Client: What surface does the binder cover on this target, a putative ModE family transcriptional regulator from Desulfobacteraceae?
The target sequence: MGNTHEKLRIKLWIECETGDSIFGEGQMRILETIQEQGSINAAAKTLKMGYRSMWGRLRKMEKRLGKPLLERHKGGAEGGHSDLTPEALEMIDKFKRLRLEIAEASETIFRQIYH
The starting nanobody: QVKLEESGGGLVQAGGSLRLSCAASERADRIISTAWFRQAPGAEREFVAVIFWLLGLTYYADSVKGRFTISRDNAKVTVYLQMNNLKREDTAVYFCAVKGIESESGDQYSEEYWGQGTQVTVSS

Modelled complex:
């Protein structure tokens, strides 16, 4: 009775026309971790990545996108912190929406082709 | 939570036409897709047609291709299923299903909502 049904998996990322990767799951995870932790240092620790390596990846992302991704704020009682820019938040939301839309459409296409 | 109002079912002679409607209580930009399914007595529910709101892409089951047309009205957040050249085998309860975008703690996922169904009966 209980047959295992196959499911389609998709991996998604965005490239510029030259083929350079602009944004994908890895880049989104880095930004989301910064958002959750409130600082780049805490995010680097969570992702088991060196602090300088984290900064290098962030600068590379900003250069490829042509947009700032982080805002630094002077600290209050707890010191300074980093927040995502509105541009970064919008990019994450759009990527999540794109991923969700493609996943739903591709499942429909998969079922029509593979019955 | 998305609420669906289905309408347009009824009795029609073979070769006739009907138009089903599915109005959603959600904004169009929060809807991924709207689909129609149907279930004849004693049968499993089967896919009929789907429209994806973002790009307007449509897909049809082979059994209805060329006879049925799915379309939308963004302003009314309503999807229509135009059923032409109806056959006795099209007799079924037709269900509207909407996949809406839900968000929780920064994550986005789809949630599926179903109408109560509308009867379509095709007679000789």
């Amino acid at each position: 009775m209980g047959n295992t049904h196959e499911k389609l998996r998709i991996k998604l990322w965005i490239e510029c026309e030259t083929g350079d990767s602009i944004f994908g799951e890895g880049q989104m995870r880095i930004l989301e971790t910064i958002q959750e932790q409130g600082s780049i240092n805490a995010a680097a620790k969570t992702l088991k990545m060196g602090y300088r390596s984290m900064w290098g990846r962030l600068r590379k992302m900003e250069k490829r996108l042509g947009k700032p991704l982080l805002e630094r704020h002077k600290g209050g009682a707890e010191g300074g912190h980093s927040d995502l820019t509105p541009e970064a938040l919008e990019m994450i939301d759009k990527f999540k929406r794109l991923r969700l839309e493609i996943a739903e459409a591709s499942e429909t296409i998969f079922r029509q082709i593979y019955h | 939570q998305v609420k669906l109002e289905e309408s347009g079912g009824g009795l029609v002679q073979a070769g006739g036409s009907l138009r089903l409607s599915c109005a959603a209580s959600e904004r169009a930009d929060r809807i991924i897709s709207t689909a129609w399914f149907r279930q004849a007595p004693g049968a499993e529910r089967e896919f009929v047609a789907v429209i994806f709101w973002l790009l307007g892409l449509t897909y049809y089951a082979d059994s209805v291709k060329g006879r049925f047309t799915i379309s939308r009205d963004n302003a009314k957040v309503t999807v229509y299923l135009q059923m032409n050249n109806l056959k006795r085998e099209d007799t079924a309860v037709y269900f509207c299903a909407v996949k809406g975008i839900e968000s929780e703690s920064g994550d986005q996922y789809s949630e599926e909502y179903w109408g109560q169904g509308t009867q379509v009966t095709v007679s000789s």

Consultant: It covers a helical face that mixes charged and hydrophobic side chains. All structures and outcomes here are computed predictions, not measurements. Numbering runs sequentially along each chain, and every mutation is in the binder.

Client: What about isoleucine 101 to glutamine, in CDR3?

Consultant: The starting design has no reliable pose, so Ile101 has no assignable partners. The variant ranks lower and also lacks a pose, leaving the cause unclear.

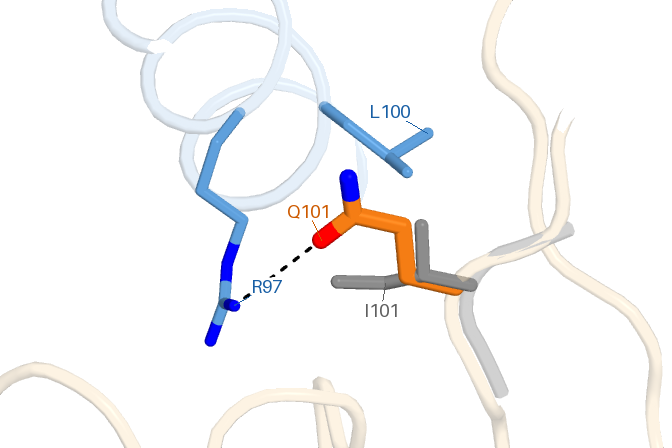
Isoleucine 101 to glutamine near target Arg97 and Leu100, with the old side chain gray, the new one orange and target residues blue. In every panel, a dashed line is a polar contact in that particular model; the text follows the consensus of the predictions, so the two can differ.

Client: Glutamine 108 to tyrosine, with glutamate 111 to lysine?

Consultant: Neither CDR3 residue has defined contacts yet. Predicted binding is improved, making this the current lead. Tyr108 hydrogen-bonds to target Asp93 and lies against Asp93, Lys96 and Arg97, while Lys111 makes no lasting contact. An aromatic ring plausibly suits those long side chains, though neither mutation is tested alone.

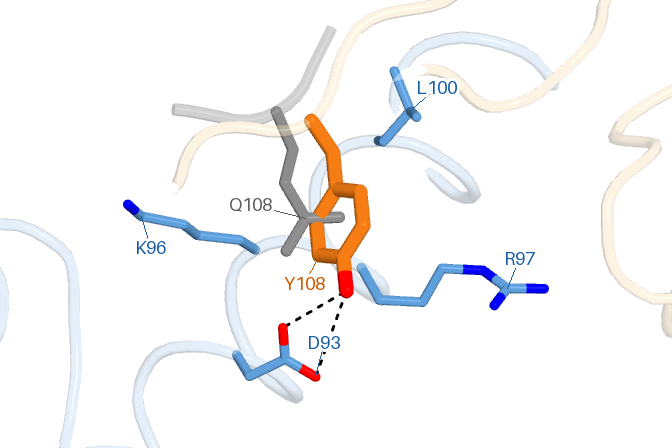
Glutamine 108 to tyrosine, with target Asp93, Lys96, Arg97 and Leu100.

Client: Isoleucine 32 to phenylalanine, with aspartate 107 to leucine?

Consultant: Ile32, in CDR1, rests on target Leu100, Glu101 and Glu104. Asp107 forms a salt bridge with target Lys96, close to the like-charged Glu32. Predicted affinity is far lower, and no dependable pose remains. Crowding by the ring or loss of the salt bridge could be responsible.

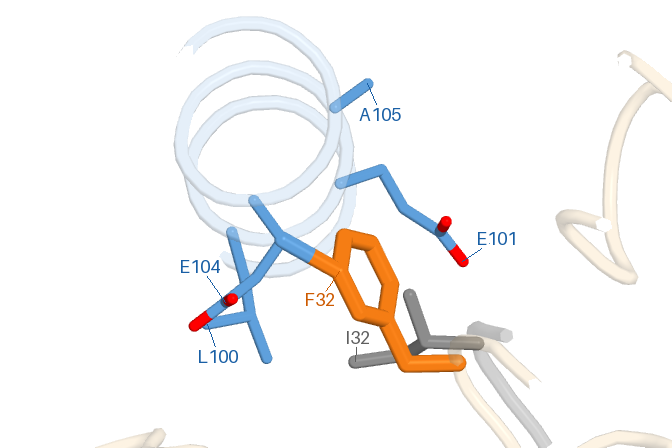
Isoleucine 32 to phenylalanine, with target Leu100, Glu101, Glu104 and Ala105.

Client: Tyrosine 109 to tryptophan?

Consultant: Tyr109 only grazes target Leu100. The mutation is predicted to impair binding, and the pose becomes uncertain. The larger ring may not fit.

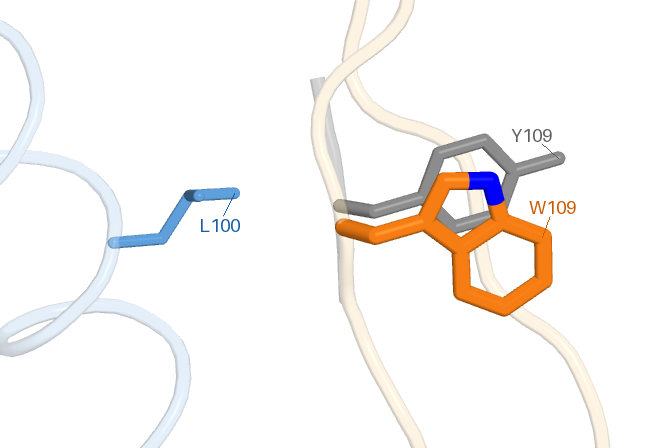
Tyrosine 109 to tryptophan, beside target Leu100.

Client: Glutamate 102 to isoleucine?

Consultant: This CDR3 glutamate has no stable target partner. The variant ranks higher and becomes the current lead. The isoleucine has no partner either, but binder Trp53 gains a backbone hydrogen bond to target Glu101, Leu54 meets target Arg97, and Asp107 pairs with target Arg99. Binder Ile101 loses target Leu100. The benefit seems indirect, perhaps from the loops resettling.

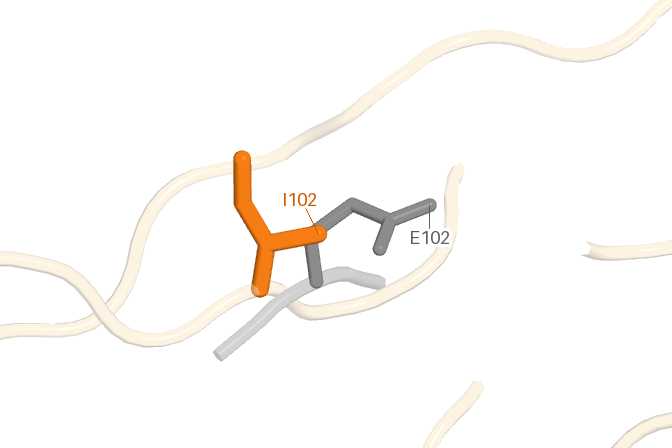
Glutamate 102 to isoleucine, with no target residue near enough to draw.

Client: Isoleucine 101 to valine, with glycine 106 to leucine?

Consultant: Ile101 leans on target Arg97, and the Gly106 backbone hydrogen-bonds to target Lys96. Predicted binding is sharply reduced, with no convincing pose. The loop may need glycine's flexibility, although the shorter valine could also contribute.

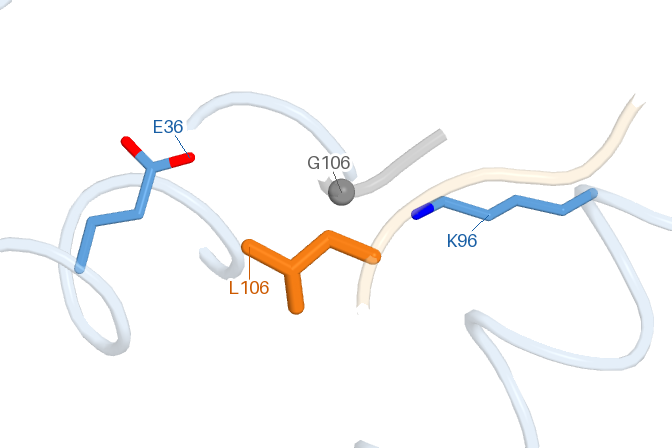
Glycine 106 to leucine, with target Glu36 and Lys96.

Client: In CDR2, leucine 54 to isoleucine, with tyrosine 59 to proline?

Consultant: Leu54 sits against target Arg97, Leu98 and Glu101, with a backbone hydrogen bond to Glu101. Tyr59 covers target Thr108 and Ile109. Predicted affinity is higher, so both mutations join the current lead. Ile54 keeps the same contacts, Pro59 retains only Thr108, and binder Leu55 now packs against target Glu101. Either more constrained residue might steady the loop.

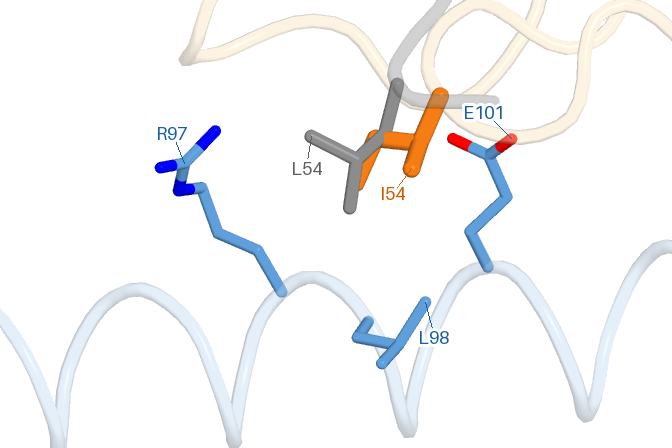
Leucine 54 to isoleucine, with target Arg97, Leu98 and Glu101.

Client: Isoleucine 32 to valine?

Consultant: Ile32 still contacts target Leu100, Glu101 and Glu104. This variant ranks far lower and has no trustworthy pose. Losing one methyl group may loosen the packing, but that is a tentative explanation for so large a drop.

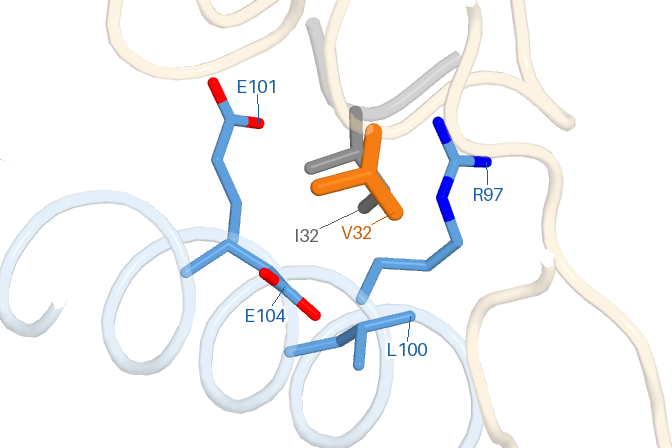
Isoleucine 32 to valine, with target Arg97, Leu100, Glu101 and Glu104.

Client: Isoleucine 32 to valine, together with serine 103 to glutamate?

Consultant: Ile32 has those same three partners, and Ser103, in CDR3, has no steady one. The pair is predicted to improve binding and enters the current lead. Val32 keeps all three contacts, so valine can fill this spot after all. Glu103 is the only difference from the previous variant, yet it holds no target residue, so the contacts do not explain the reversal.

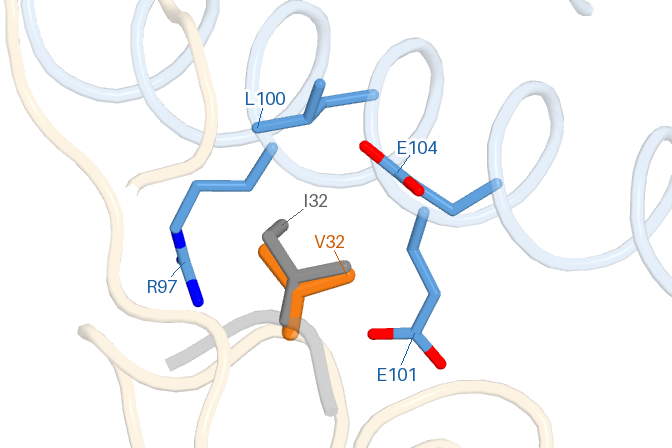
Isoleucine 32 to valine in the paired variant, with target Arg97, Leu100, Glu101 and Glu104.

Client: Leucine 55 to isoleucine?

Consultant: Leu55 nestles against target Glu101 and Ile102, and its backbone hydrogen-bonds to Glu101. Predicted binding is essentially unchanged, and the current lead stays. Ile55 loses the packing but keeps the hydrogen bond, suggesting that the backbone matters more here.

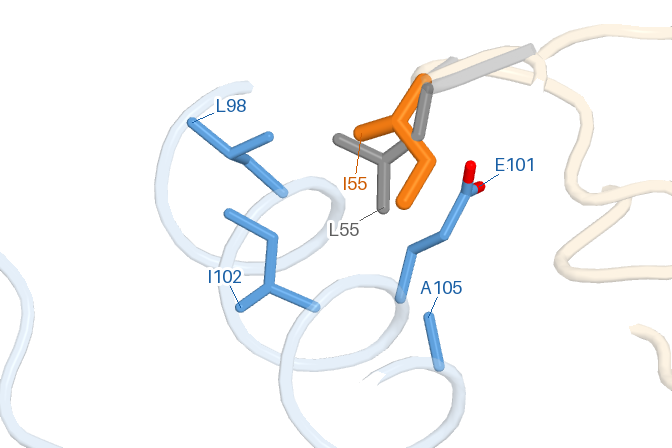
Leucine 55 to isoleucine, with target Leu98, Glu101, Ile102 and Ala105.

Client: Aspartate 29 to asparagine, with leucine 57 to valine?

Consultant: Asp29, in CDR1, brushes target Arg97, while Leu57, in CDR2, rests on target Ile109. The variant ranks about level and is not kept. Asn29 still brushes Arg97, and Val57 has no steady contact. Both sites appear peripheral.

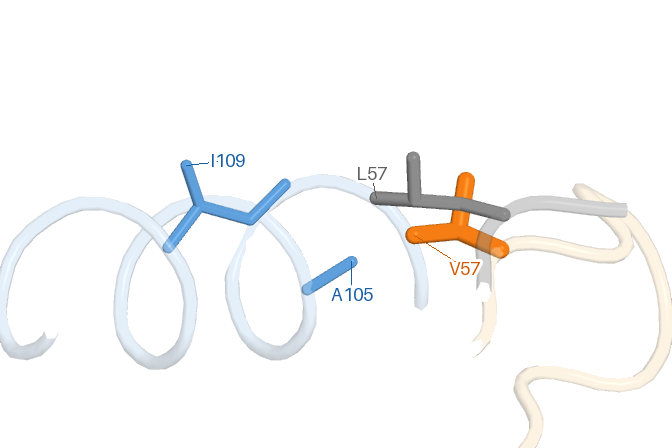
Leucine 57 to valine, with target Ala105 and Ile109.

Client: Aspartate 29 to asparagine, with glutamate 104 to arginine?

Consultant: Asp29 has just that light touch, and binder Glu104 has no lasting partner. Predicted affinity is about the same, so neither carries forward. Asn29 keeps the touch and Arg104 finds no partner, which probably explains why reversing that charge matters little.

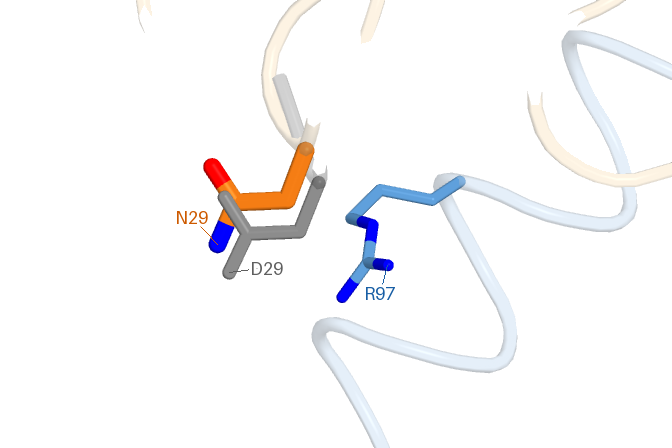
Aspartate 29 to asparagine, beside target Arg97.

Client: Aspartate 29 to tyrosine?

Consultant: Again the aspartate only skims target Arg97. Predicted affinity is much lower, and the pose is no longer reliable. Since asparagine is tolerated in two variants, bulk or altered loop shape is a likelier cause than lost charge.

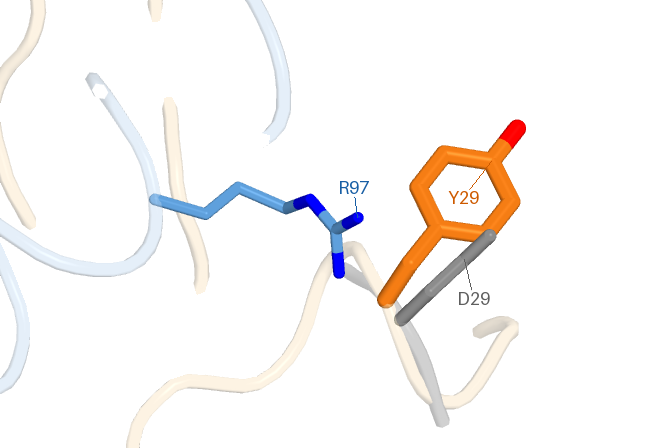
Aspartate 29 to tyrosine, laid onto the earlier design's pose beside target Arg97.

Client: Leucine 57 to valine, with tyrosine 109 to isoleucine?

Consultant: Leu57 contacts target Ile109, and binder Tyr109 grazes target Leu100. Predicted binding holds roughly steady, leaving the current lead in place. Val57 just reaches target Ala105, and the new isoleucine still grazes Leu100. Neither original side chain seems essential.

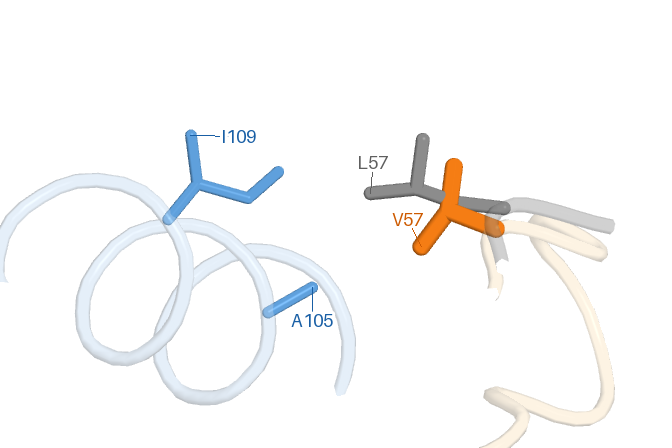
Leucine 57 to valine, near target Ala105 and Ile109.

Client: Tyrosine 109 to isoleucine alone?

Consultant: The tyrosine has only its marginal contact with target Leu100. The variant ranks about the same and is set aside. Isoleucine preserves that contact, so the position apparently needs no ring, and tryptophan may simply be too large.

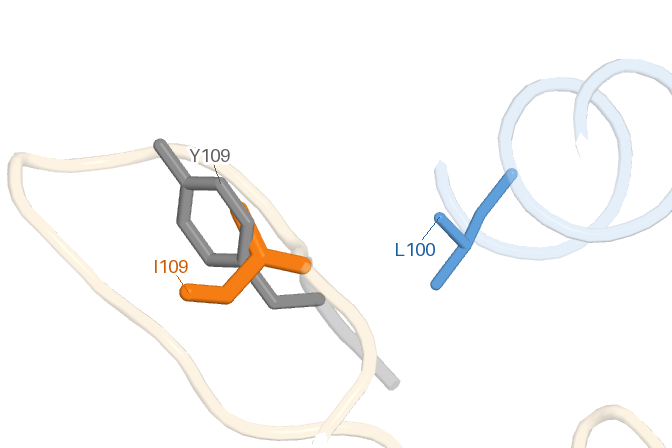
Tyrosine 109 to isoleucine, beside target Leu100.

Client: Arginine 30 to valine, with leucine 57 to valine?

Consultant: Arg30, in CDR1, forms a salt bridge with target Asp93, near the like-charged Arg97. Leu57 rests on target Ile109. Predicted binding is reduced. Val30 merely brushes Arg97 and Val57 loses its contact, although binder Ile101 regains target Leu100. Because Val57 is tolerated in other pairs, the lost salt bridge is the likelier cause.

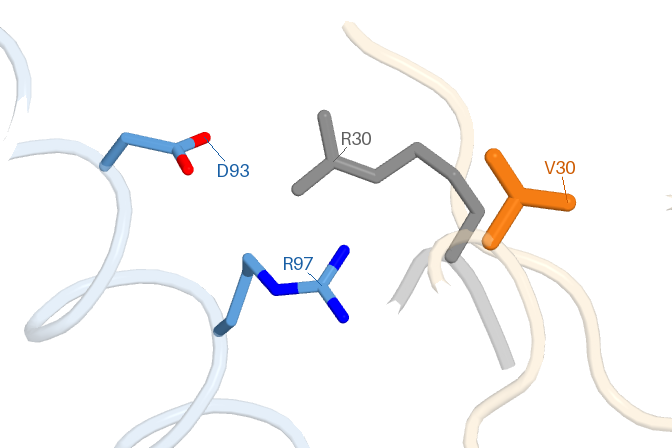
Arginine 30 to valine, with target Asp93 and Arg97.

Client: Which design is best overall?

Consultant: The current lead, which carries Val32, Ile54, Pro59, Ile102, Glu103, Tyr108 and Lys111. It ranks far higher than the start, and its modelled interface is moderately confident.
Its sequence: QVKLEESGGGLVQAGGSLRLSCAASERADRIVSTAWFRQAPGAEREFVAVIFWILGLTPYADSVKGRFTISRDNAKVTVYLQMNNLKREDTAVYFCAVKGIIEESGDYYSKEYWGQGTQVTVSS

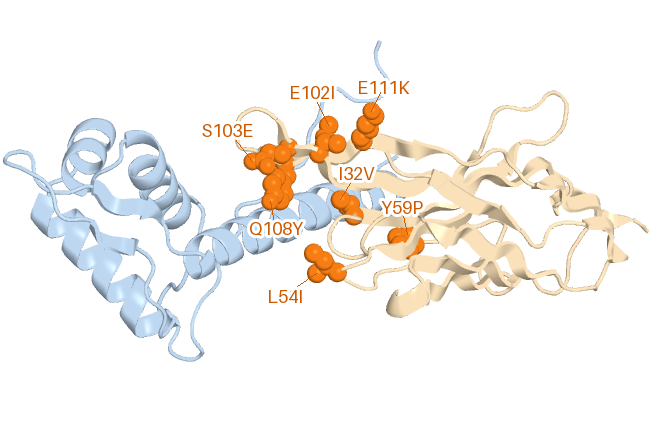
The whole final complex, with the target pale blue, the binder pale orange and side chains that differ from the start as orange spheres.

Client: What does this target want from a binder?

Consultant: The predictions favor hydrophobic packing along the helix, flanked by polar anchors. Binder Val32, Phe52 and Ile54 together cover target Arg97 through Ala105, while the backbone of binder residues 53 to 55 hydrogen-bonds to target Glu101. Binder Tyr108 offers a ring and a hydrogen bond around target Asp93, and Ile101 rests on target Arg97. Opposite charges pair binder Arg30 with target Asp93, binder Asp107 with target Arg99, and binder Lys99 with target Glu104.

Away from direct contact, they favor isoleucine at binder position 102, and glutamate at 103 when 32 is valine. Positions 55, 57 and 109 tolerate the branched aliphatic replacements tried. The predictions disfavor tyrosine at 29, tryptophan at 109 and valine at 32 on its own. Less certainly, since the evidence comes from paired mutations, they argue against a ring at 32 and against replacing Arg30, Gly106 or Asp107.